Biochemist: The site on this target has a cysteine on a strand, right beside a group of helices. The target is a transport protein particle component from Wallemia, possibly a single domain, and the binder is a nanobody, numbered sequentially along its chain.

Target sequence: MSKSSLNLSRNSASNARSSTSVDNNVAVDSVLNDLLTIELIPTLRTSTEEEMKRDDRDITEESVDEELTKKLKHVGTSIGHTVAERIKQTREPLNDNLEVIKLLCKEIWTFIYGKQLDNLRTNHKGTFVLHDNSYRPLVNLSSSDESASKRMSIFLSIQLGIIQGCLSAFNLSSQVSCDVSALPGCTFQVKLVD

Starting nanobody: QVQLVESGGGLVQPGGSLRLSCVASGFKISSSLINWFRQAPGKEREFVAGVDVLVNITYYADSVKGRFTVSRDDAKNTVYLQMNSLKPEDTGVYYCKRILLFSDNTLWGQGTQVTVSS

Modelled complex:
């Protein structure tokens, strides 16, 4: 397999302005937490059950759980698409898939989390491996706690949607997966399709 | 009618490997979070590894990181736990559990015994 590793960590003049940017990025993290705990999940459950009743679908704990999980990924897709479109408006069009992935790793990740992804590898055939050494939504979670695995699935479902949504803003369809083997580190695999 | 059935346990020497299977009946694993737990004699069940199949996310406890791998076969409605470099402290009954993200309703399998000893 042909691989290319990219070092995404950079020190730049924008770091001197990061105290203001860090405050804005912390506010974005706080909004995500509020959406999950106070607003998003209860609202999605209510609307999902109402939709399923209108569609005369069986309402079981299993079927509601499945639909909520799909809606979480869709919420992520909407967030990612919107963020990517906003960032596209400030720059020249990109025509190279690797440059789109680099934009995701650097500018989009910084917009959402206040930091860049730590590593990008690619087989140069449409597969990309993105690594975050300290994925912010999972900081202070324990891998030995069952309730943490639920929270991880919820947060990461949205995150996988965000990645797909960002790429869709550049007309790139993708399959995305995640491996959480060194908490709070996360490895995302992105495979461009079609 | 909904159930999980584990298999593949047995006696193995330290450093050996085993592959456990968790076969689901009455529901599709493709929409589920399936976790593996283990219980040593006289101890509480502890999380080992898991997979959220719908969104393709895998998780591992620190004690098994790098040695165990979770995988699945959607066509066989089965989740696997590949256990390599087994140690005596991996001895116990291994259970798979279906977890719903938005409900406290859970489903346990009956377990399969894994024994690592010389």
């Amino acid at each position: 397999m042909s691989k290319s590793s990219l070092n995404l960590s950079r020190n730049s003049a924008s770091n001197a302005r990061s105290s203001t940017s860090v405050d804005n990025n912390v506010a974005v993290d706080s909004v995500l937490n509020d959406l999950l705990t106070i607003e998003l999940i209860p609202t999605l459950r209510t609307s999902t059950e109402e939709e399923m009743k209108r569609d005369d679908r069986d309402i079981t704990e299993e079927s509601v759980d499945e639909e909520l999980t799909k809606k979480l990924k869709h919420v992520g897709t909407s967030i990612g698409h919107t963020v990517a479109e906003r960032i596209k408006q400030t720059r020249e069009p990109l025509n190279d898939n690797l440059e789109v992935i680099k934009l995701l790793c650097k500018e989009i990740w910084t917009f959402i989390y206040g930091k860049q992804l730590d590593n990008l590898r690619t087989n140069h055939k449409g597969t990309f491996v993105l690594h975050d050494n300290s994925y912010r939504p999972l900081v202070n979670l324990s891998s030995s706690d069952e309730s943490a695995s639920k929270r991880m699935s919820i947060f990461l479902s949205i995150q996988l949607g965000i990645i797909q949504g960002c790429l869709s803003a550049f007309n790139l369809s993708s399959q995305v997966s995640c491996d959480v083997s060194a908490l709070p580190g996360c490895t995302f695999q992105v495979k461009l399709v079609d | 009618q909904v159930q999980l059935v584990e298999s593949g346990g047995g006696l193995v020497q330290p450093g050996g490997s085993l592959r456990l299977s968790c076969v689901a009946s009455g529901f599709k694993i493709s929409s589920s979070l399936i976790n593996w737990f283990r219980q040593a004699p006289g101890k509480e069940r502890e999380f080992v590894a898991g997979v959220d199949v719908l969104v393709n996310i895998t998780y591992y406890a620190d004690s098994v990181k790098g040695r165990f791998t979770v995988s699945r076969d959607d066509a066989k409605n089965t989740v696997y736990l590949q256990m390599n470099s087994l140690k005596p402290e991996d001895t116990g009954v291994y259970y798979c559990k279906r977890i719903l993200l938005f409900s406290d309703n859970t489903l346990w399998g009956q377990g399969t015994q894994v024994t690592v000893s010389s």

What kind of evidence do we have?

Structural biologist: All the structures and binding outcomes here are computed predictions, not measurements.

Biochemist: The first design is N35Q/L100K. In the nanobody, N35 of CDR1 hydrogen-bonds to target S149, and L100 of CDR3 lies against target E61 and D65. What happens?

Structural biologist: The predicted effect is negative. Q35 keeps the hydrogen bond and K100 forms a salt bridge with D65, but binder L101 and F102 lose their backbone hydrogen bonds to that aspartate. The new charge pair may come at the expense of the loop's seating.

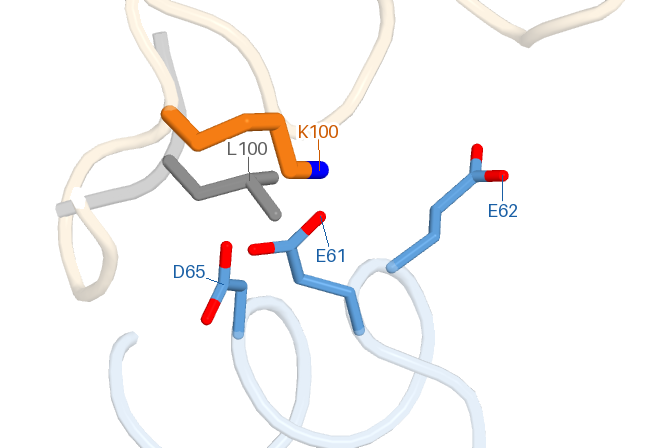
L100K is shown near target E61, E62 and D65, with the old side chain gray, the new one orange and target residues blue. Each close-up shows one of several predicted models, with close polar atoms joined by dashes; some don't hold up in repeat predictions, and the text doesn't count them.

Biochemist: What about L33M/D52N? L33 in CDR1 only grazes target S149 and S153, while D52 in CDR2 hydrogen-bonds to S153.

Structural biologist: That is a predicted gain, and it becomes the parent sequence, the best so far and the base for further edits. The pose shifts, M33 rests on target S149 and K150, and N52 hydrogen-bonds to both serines, though binder N35 loses its bond. Flexible methionine may fill the gap better, and asparagine offers hydrogen bonds without burying a charge.

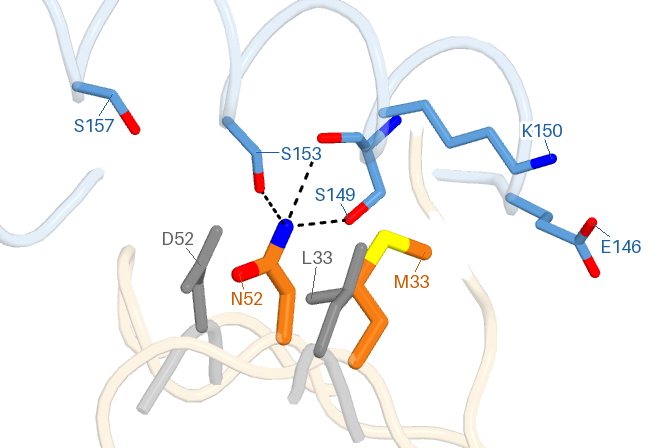
L33M and D52N appear with target E146, S149, K150, S153 and S157.

Biochemist: N56P/I57V alters CDR2, where N56 hydrogen-bonds to target D179 and I57 touches M152 and V180.

Structural biologist: The pair is expected to help and is carried forward. After another shift in pose, P56 sits against target S177 and makes a backbone hydrogen bond with the strand cysteine, C178, while V57 contacts L156 and C178. Proline may hold the loop in a shape that suits the strand, although neither edit is tested alone.

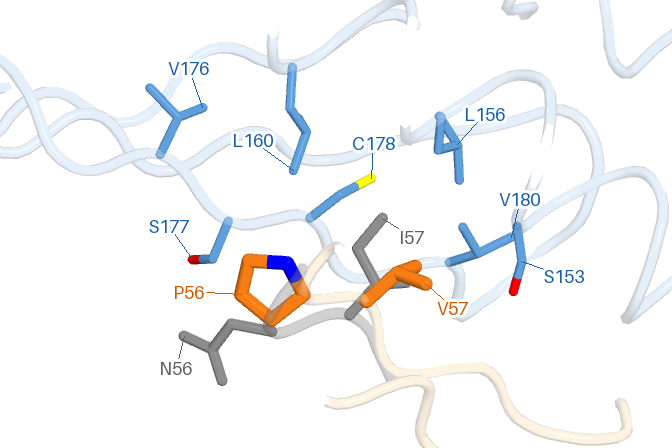
I57V and N56P are shown, the old binder laid onto the new pose, with target S153, L156, L160, V176, S177, C178 and V180.

Biochemist: And V57F/L100E? V57 lies on target L156 and C178, and L100 on E61, E62 and D65.

Structural biologist: The predicted loss is large, and the nanobody has no reliable placement. Phenylalanine may be too bulky beside the strand, and glutamate would face an acidic patch. Either could be responsible.

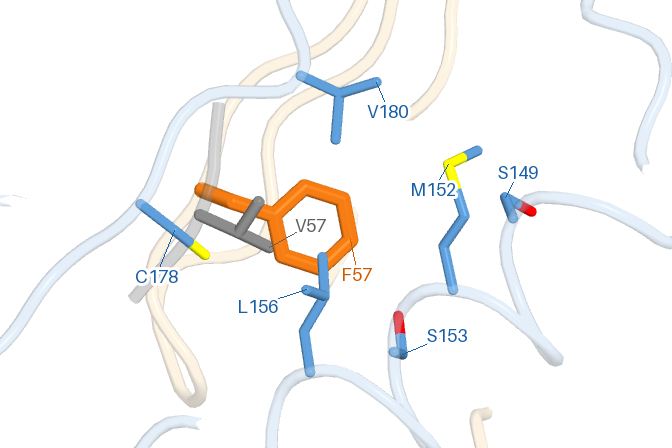
V57F is drawn with target S149, M152, S153, L156, C178 and V180.

Biochemist: L100F/L101G changes that same leucine and its neighbor, whose side chain nestles among target K150, S153 and I154.

Structural biologist: It is expected to hurt badly. F100 touches target E61 and E62, while G101 keeps the backbone bond to D65 but loses all the leucine's packing. Glycine probably leaves a hollow and loosens CDR3, though this design alone cannot separate the edits.

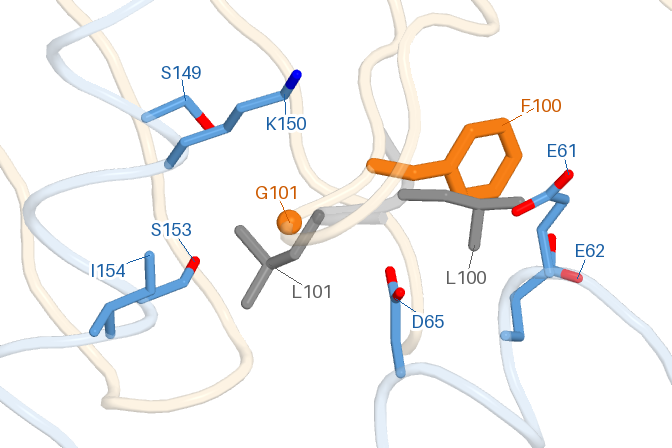
L100F and L101G appear with target E61, E62, D65, S149, K150, S153 and I154.

Biochemist: How does L54G/N105D fare? L54 in CDR2 leans on target E66 and T69, and N105 in CDR3 hydrogen-bonds to E61.

Structural biologist: The predicted effect is strongly negative. G54 merely brushes target S157, D105 stays beside E61 without the hydrogen bond, and binder V55 loses its backbone bond to target K73. Lost packing and repulsion between acids are both plausible causes.

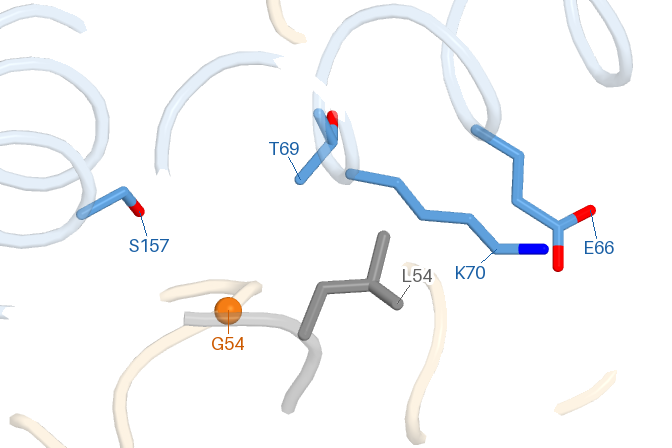
L54G is shown with target E66, T69, K70 and S157.

Biochemist: Then there is F27Y/V55G. F27 in CDR1 has no lasting target contact, while V55 has that bond to K73 and touches target L156, S157 and L160.

Structural biologist: A large loss is predicted. Neither Y27 nor G55 holds a steady contact. Since valine was the one covering the target's leucines, its removal is the likelier cause.

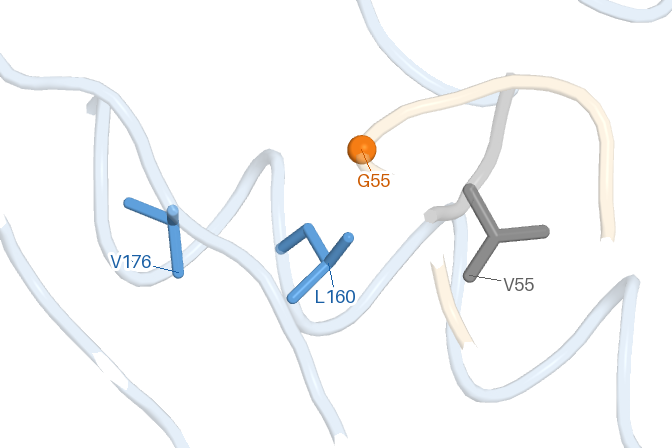
V55G is shown, the old binder laid onto the new pose, with target L160 and V176.

Biochemist: In Y59G/S103P, Y59 of CDR2 starts against target S149 and M152, and S103 of CDR3 hydrogen-bonds to E61 and, through its backbone, to K150.

Structural biologist: These edits are expected to hurt a great deal, and no dependable pose emerges. Glycine removes a broad packing surface, while proline lacks both serine's hydroxyl and its backbone NH, so both loops may suffer.

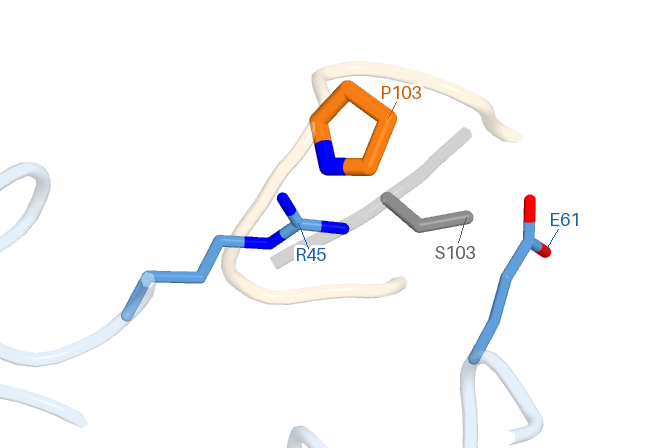
S103P is drawn with target R45 and E61.

Biochemist: What of N52T/R98K? In the parent sequence N52 rests on target S153, and R98 of CDR3 forms a salt bridge with E62.

Structural biologist: The result is a predicted loss. T52 touches target M152 and S153, K98 pairs with E66 instead of E62, and binder V55 loses its bond to K73. Similar side chains appear able to rearrange the contacts around them, despite the preserved charge.

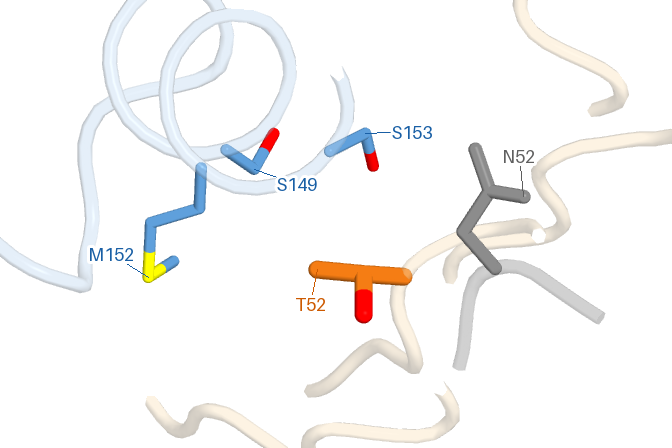
N52T appears with target S149, M152 and S153.

Biochemist: Y59F/R98T replaces the tyrosine on target S149 and M152 and the arginine paired with E62.

Structural biologist: The predicted effect is sharply negative, with no trustworthy pose. Threonine cannot make the salt bridge, which is a plausible cause, but the missing tyrosine hydroxyl could also matter.

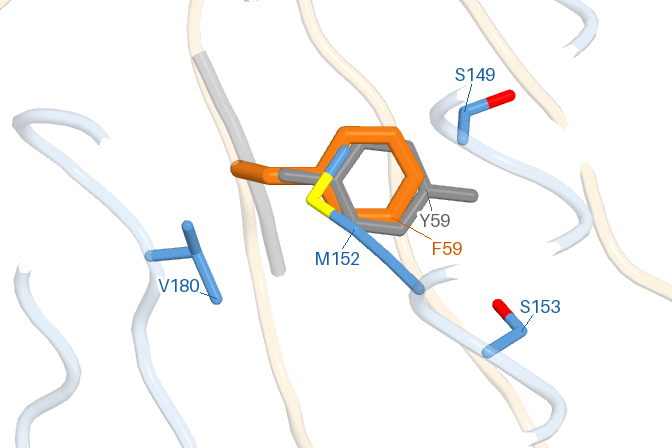
Y59F is shown, the variant laid onto the earlier design's pose, with target S149, M152, S153 and V180.

Biochemist: Next is S31T/L100F. S31 in CDR1 touches target E66, and L100 lies across E61, E62 and D65, with a backbone bond to K150.

Structural biologist: The predicted effect is positive, making this the new parent sequence. Both new residues keep those partners, and binder L54 gains contact with target D65. Slightly larger, uncharged side chains may fit more snugly, though the contacts say little about why. It also suggests that L101G drove the earlier predicted loss with L100F.

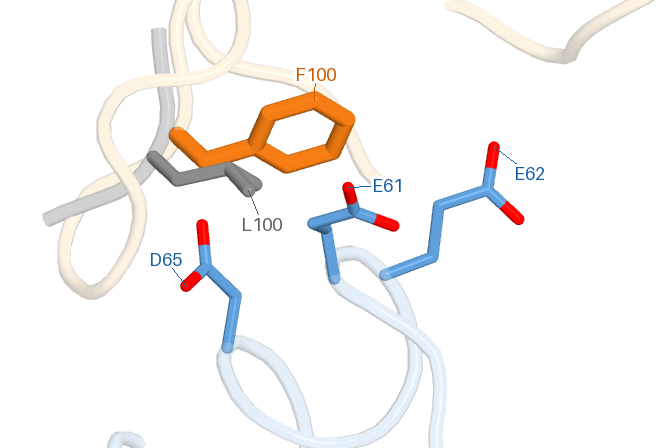
L100F is drawn with target E61, E62 and D65.

Biochemist: And T31I/V55I? T31 sits on target E66, and V55 on S153, L156 and L160.

Structural biologist: That brings a large predicted loss. I55 keeps the valine's contacts, I31 moves to target E62, and binder M33 loses its contact with K150. Crowding is possible, but these small changes do not explain so large an effect.

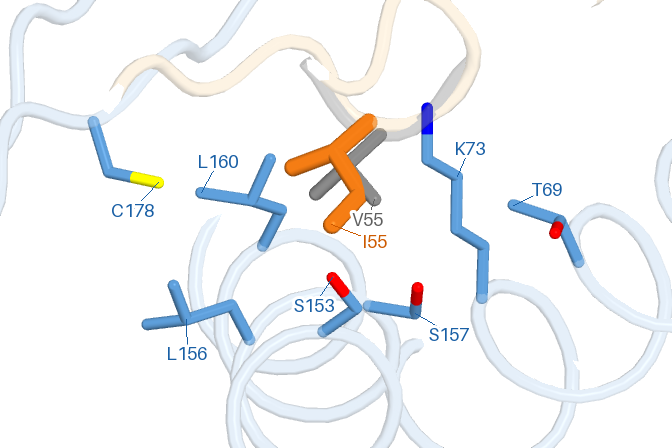
V55I appears with target T69, K73, S153, L156, S157, L160 and C178.

Biochemist: T31S/P56G restores serine at the E66 contact and replaces the proline lying against target S177 and bonded to C178.

Structural biologist: It is expected to hurt considerably. S31 hydrogen-bonds to target E62, and G56 keeps the C178 bond but no longer packs on S177. Binder V55 also leaves target L160, and binder T58 loses its hydrogen bond to D179. A more flexible CDR2 could account for this, though the serine may contribute.

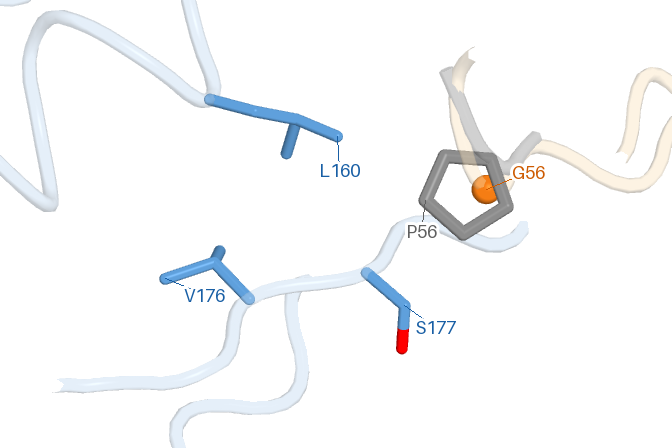
P56G is shown with target L160, V176 and S177.

Biochemist: What does F27R/T31R do? F27 now just skims target E62, and T31 rests on E66.

Structural biologist: The predicted effect is negative, even though R27 forms a salt bridge with E62 and R31 with E66. The contacts do not explain it. Perhaps exposed charge pairs repay too little of the cost of shedding water and immobilizing long side chains.

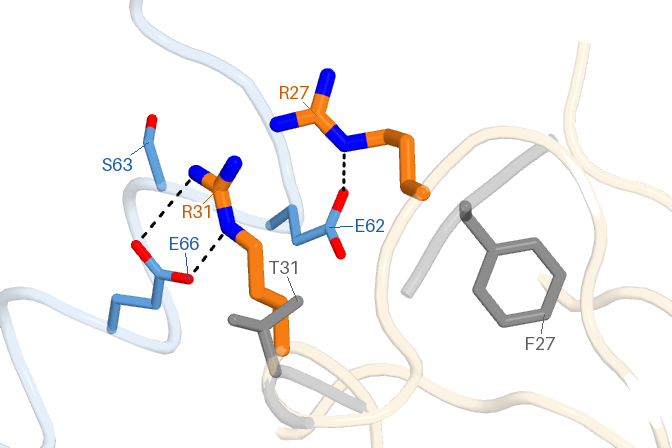
T31R and F27R are drawn with target E62, S63 and E66.

Biochemist: In Y59I/F100R, the outgoing tyrosine touches target S149 and M152, and the phenylalanine covers E61, E62 and D65.

Structural biologist: The predicted loss is large. I59 keeps those contacts and adds target V180, and R100 forms a salt bridge with D65. However, binder R98 loses its bridge to E62, V55 its contact with L156, and T58 its bond to D179. Arginine may disturb the neighboring R98, or isoleucine may unsettle CDR2.

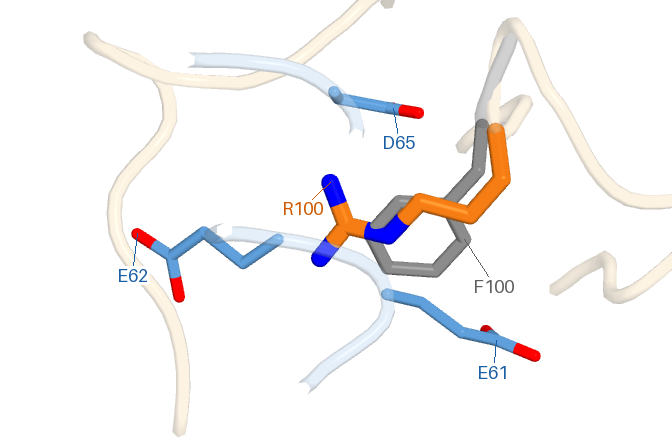
F100R appears with target E61, E62 and D65.

Biochemist: Which design is best overall?

Structural biologist: The one carrying S31T/L33M/D52N/N56P/I57V/L100F. It shows a large predicted gain over the start, and its interface is modelled with confidence.

Final nanobody: QVQLVESGGGLVQPGGSLRLSCVASGFKISTSMINWFRQAPGKEREFVAGVNVLVPVTYYADSVKGRFTVSRDDAKNTVYLQMNSLKPEDTGVYYCKRIFLFSDNTLWGQGTQVTVSS

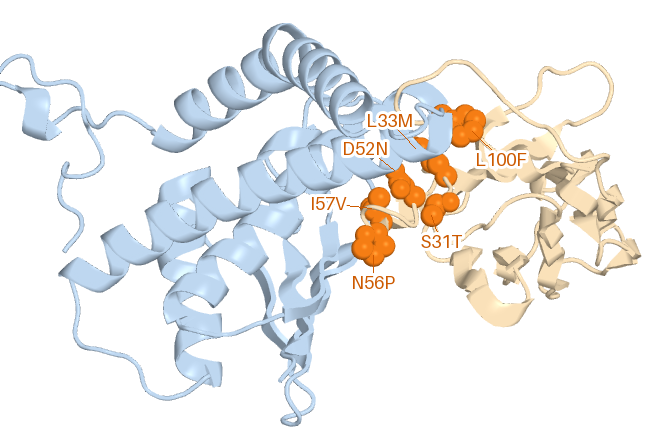
The whole final complex is shown with the target pale blue, the binder pale orange and side chains that differ from the start as orange spheres.

Biochemist: So what does this target want from a binder?

Structural biologist: Edits came in pairs, so individual preferences are inferences. The predictions favor a CDR2 whose backbone pairs with the target strand at C178 and V180, using binder P56, T58 and the adjoining framework Y60. Around it they favor leucine at 54, compact valines at 55 and 57 against target L156, and tyrosine at 59 on M152. Binder M33 and a neutral N52 suit the helix bearing target S149 and S153, and a small threonine at 31 suits E66.

In CDR3, they favor hydrophobic L101 and F102 against target I154, with backbone bonds to D65, and an uncharged, bulky residue at 100. Binder K97 and R98 supply salt bridges to target E146 and E62, while neutral, polar S103 and N105 meet E61. They disfavor glycine at the packing positions, extra bulk at 55 or 57, and either charge at 100. Although that part of the target is acidic, every design that adds a positive charge there comes with a predicted loss.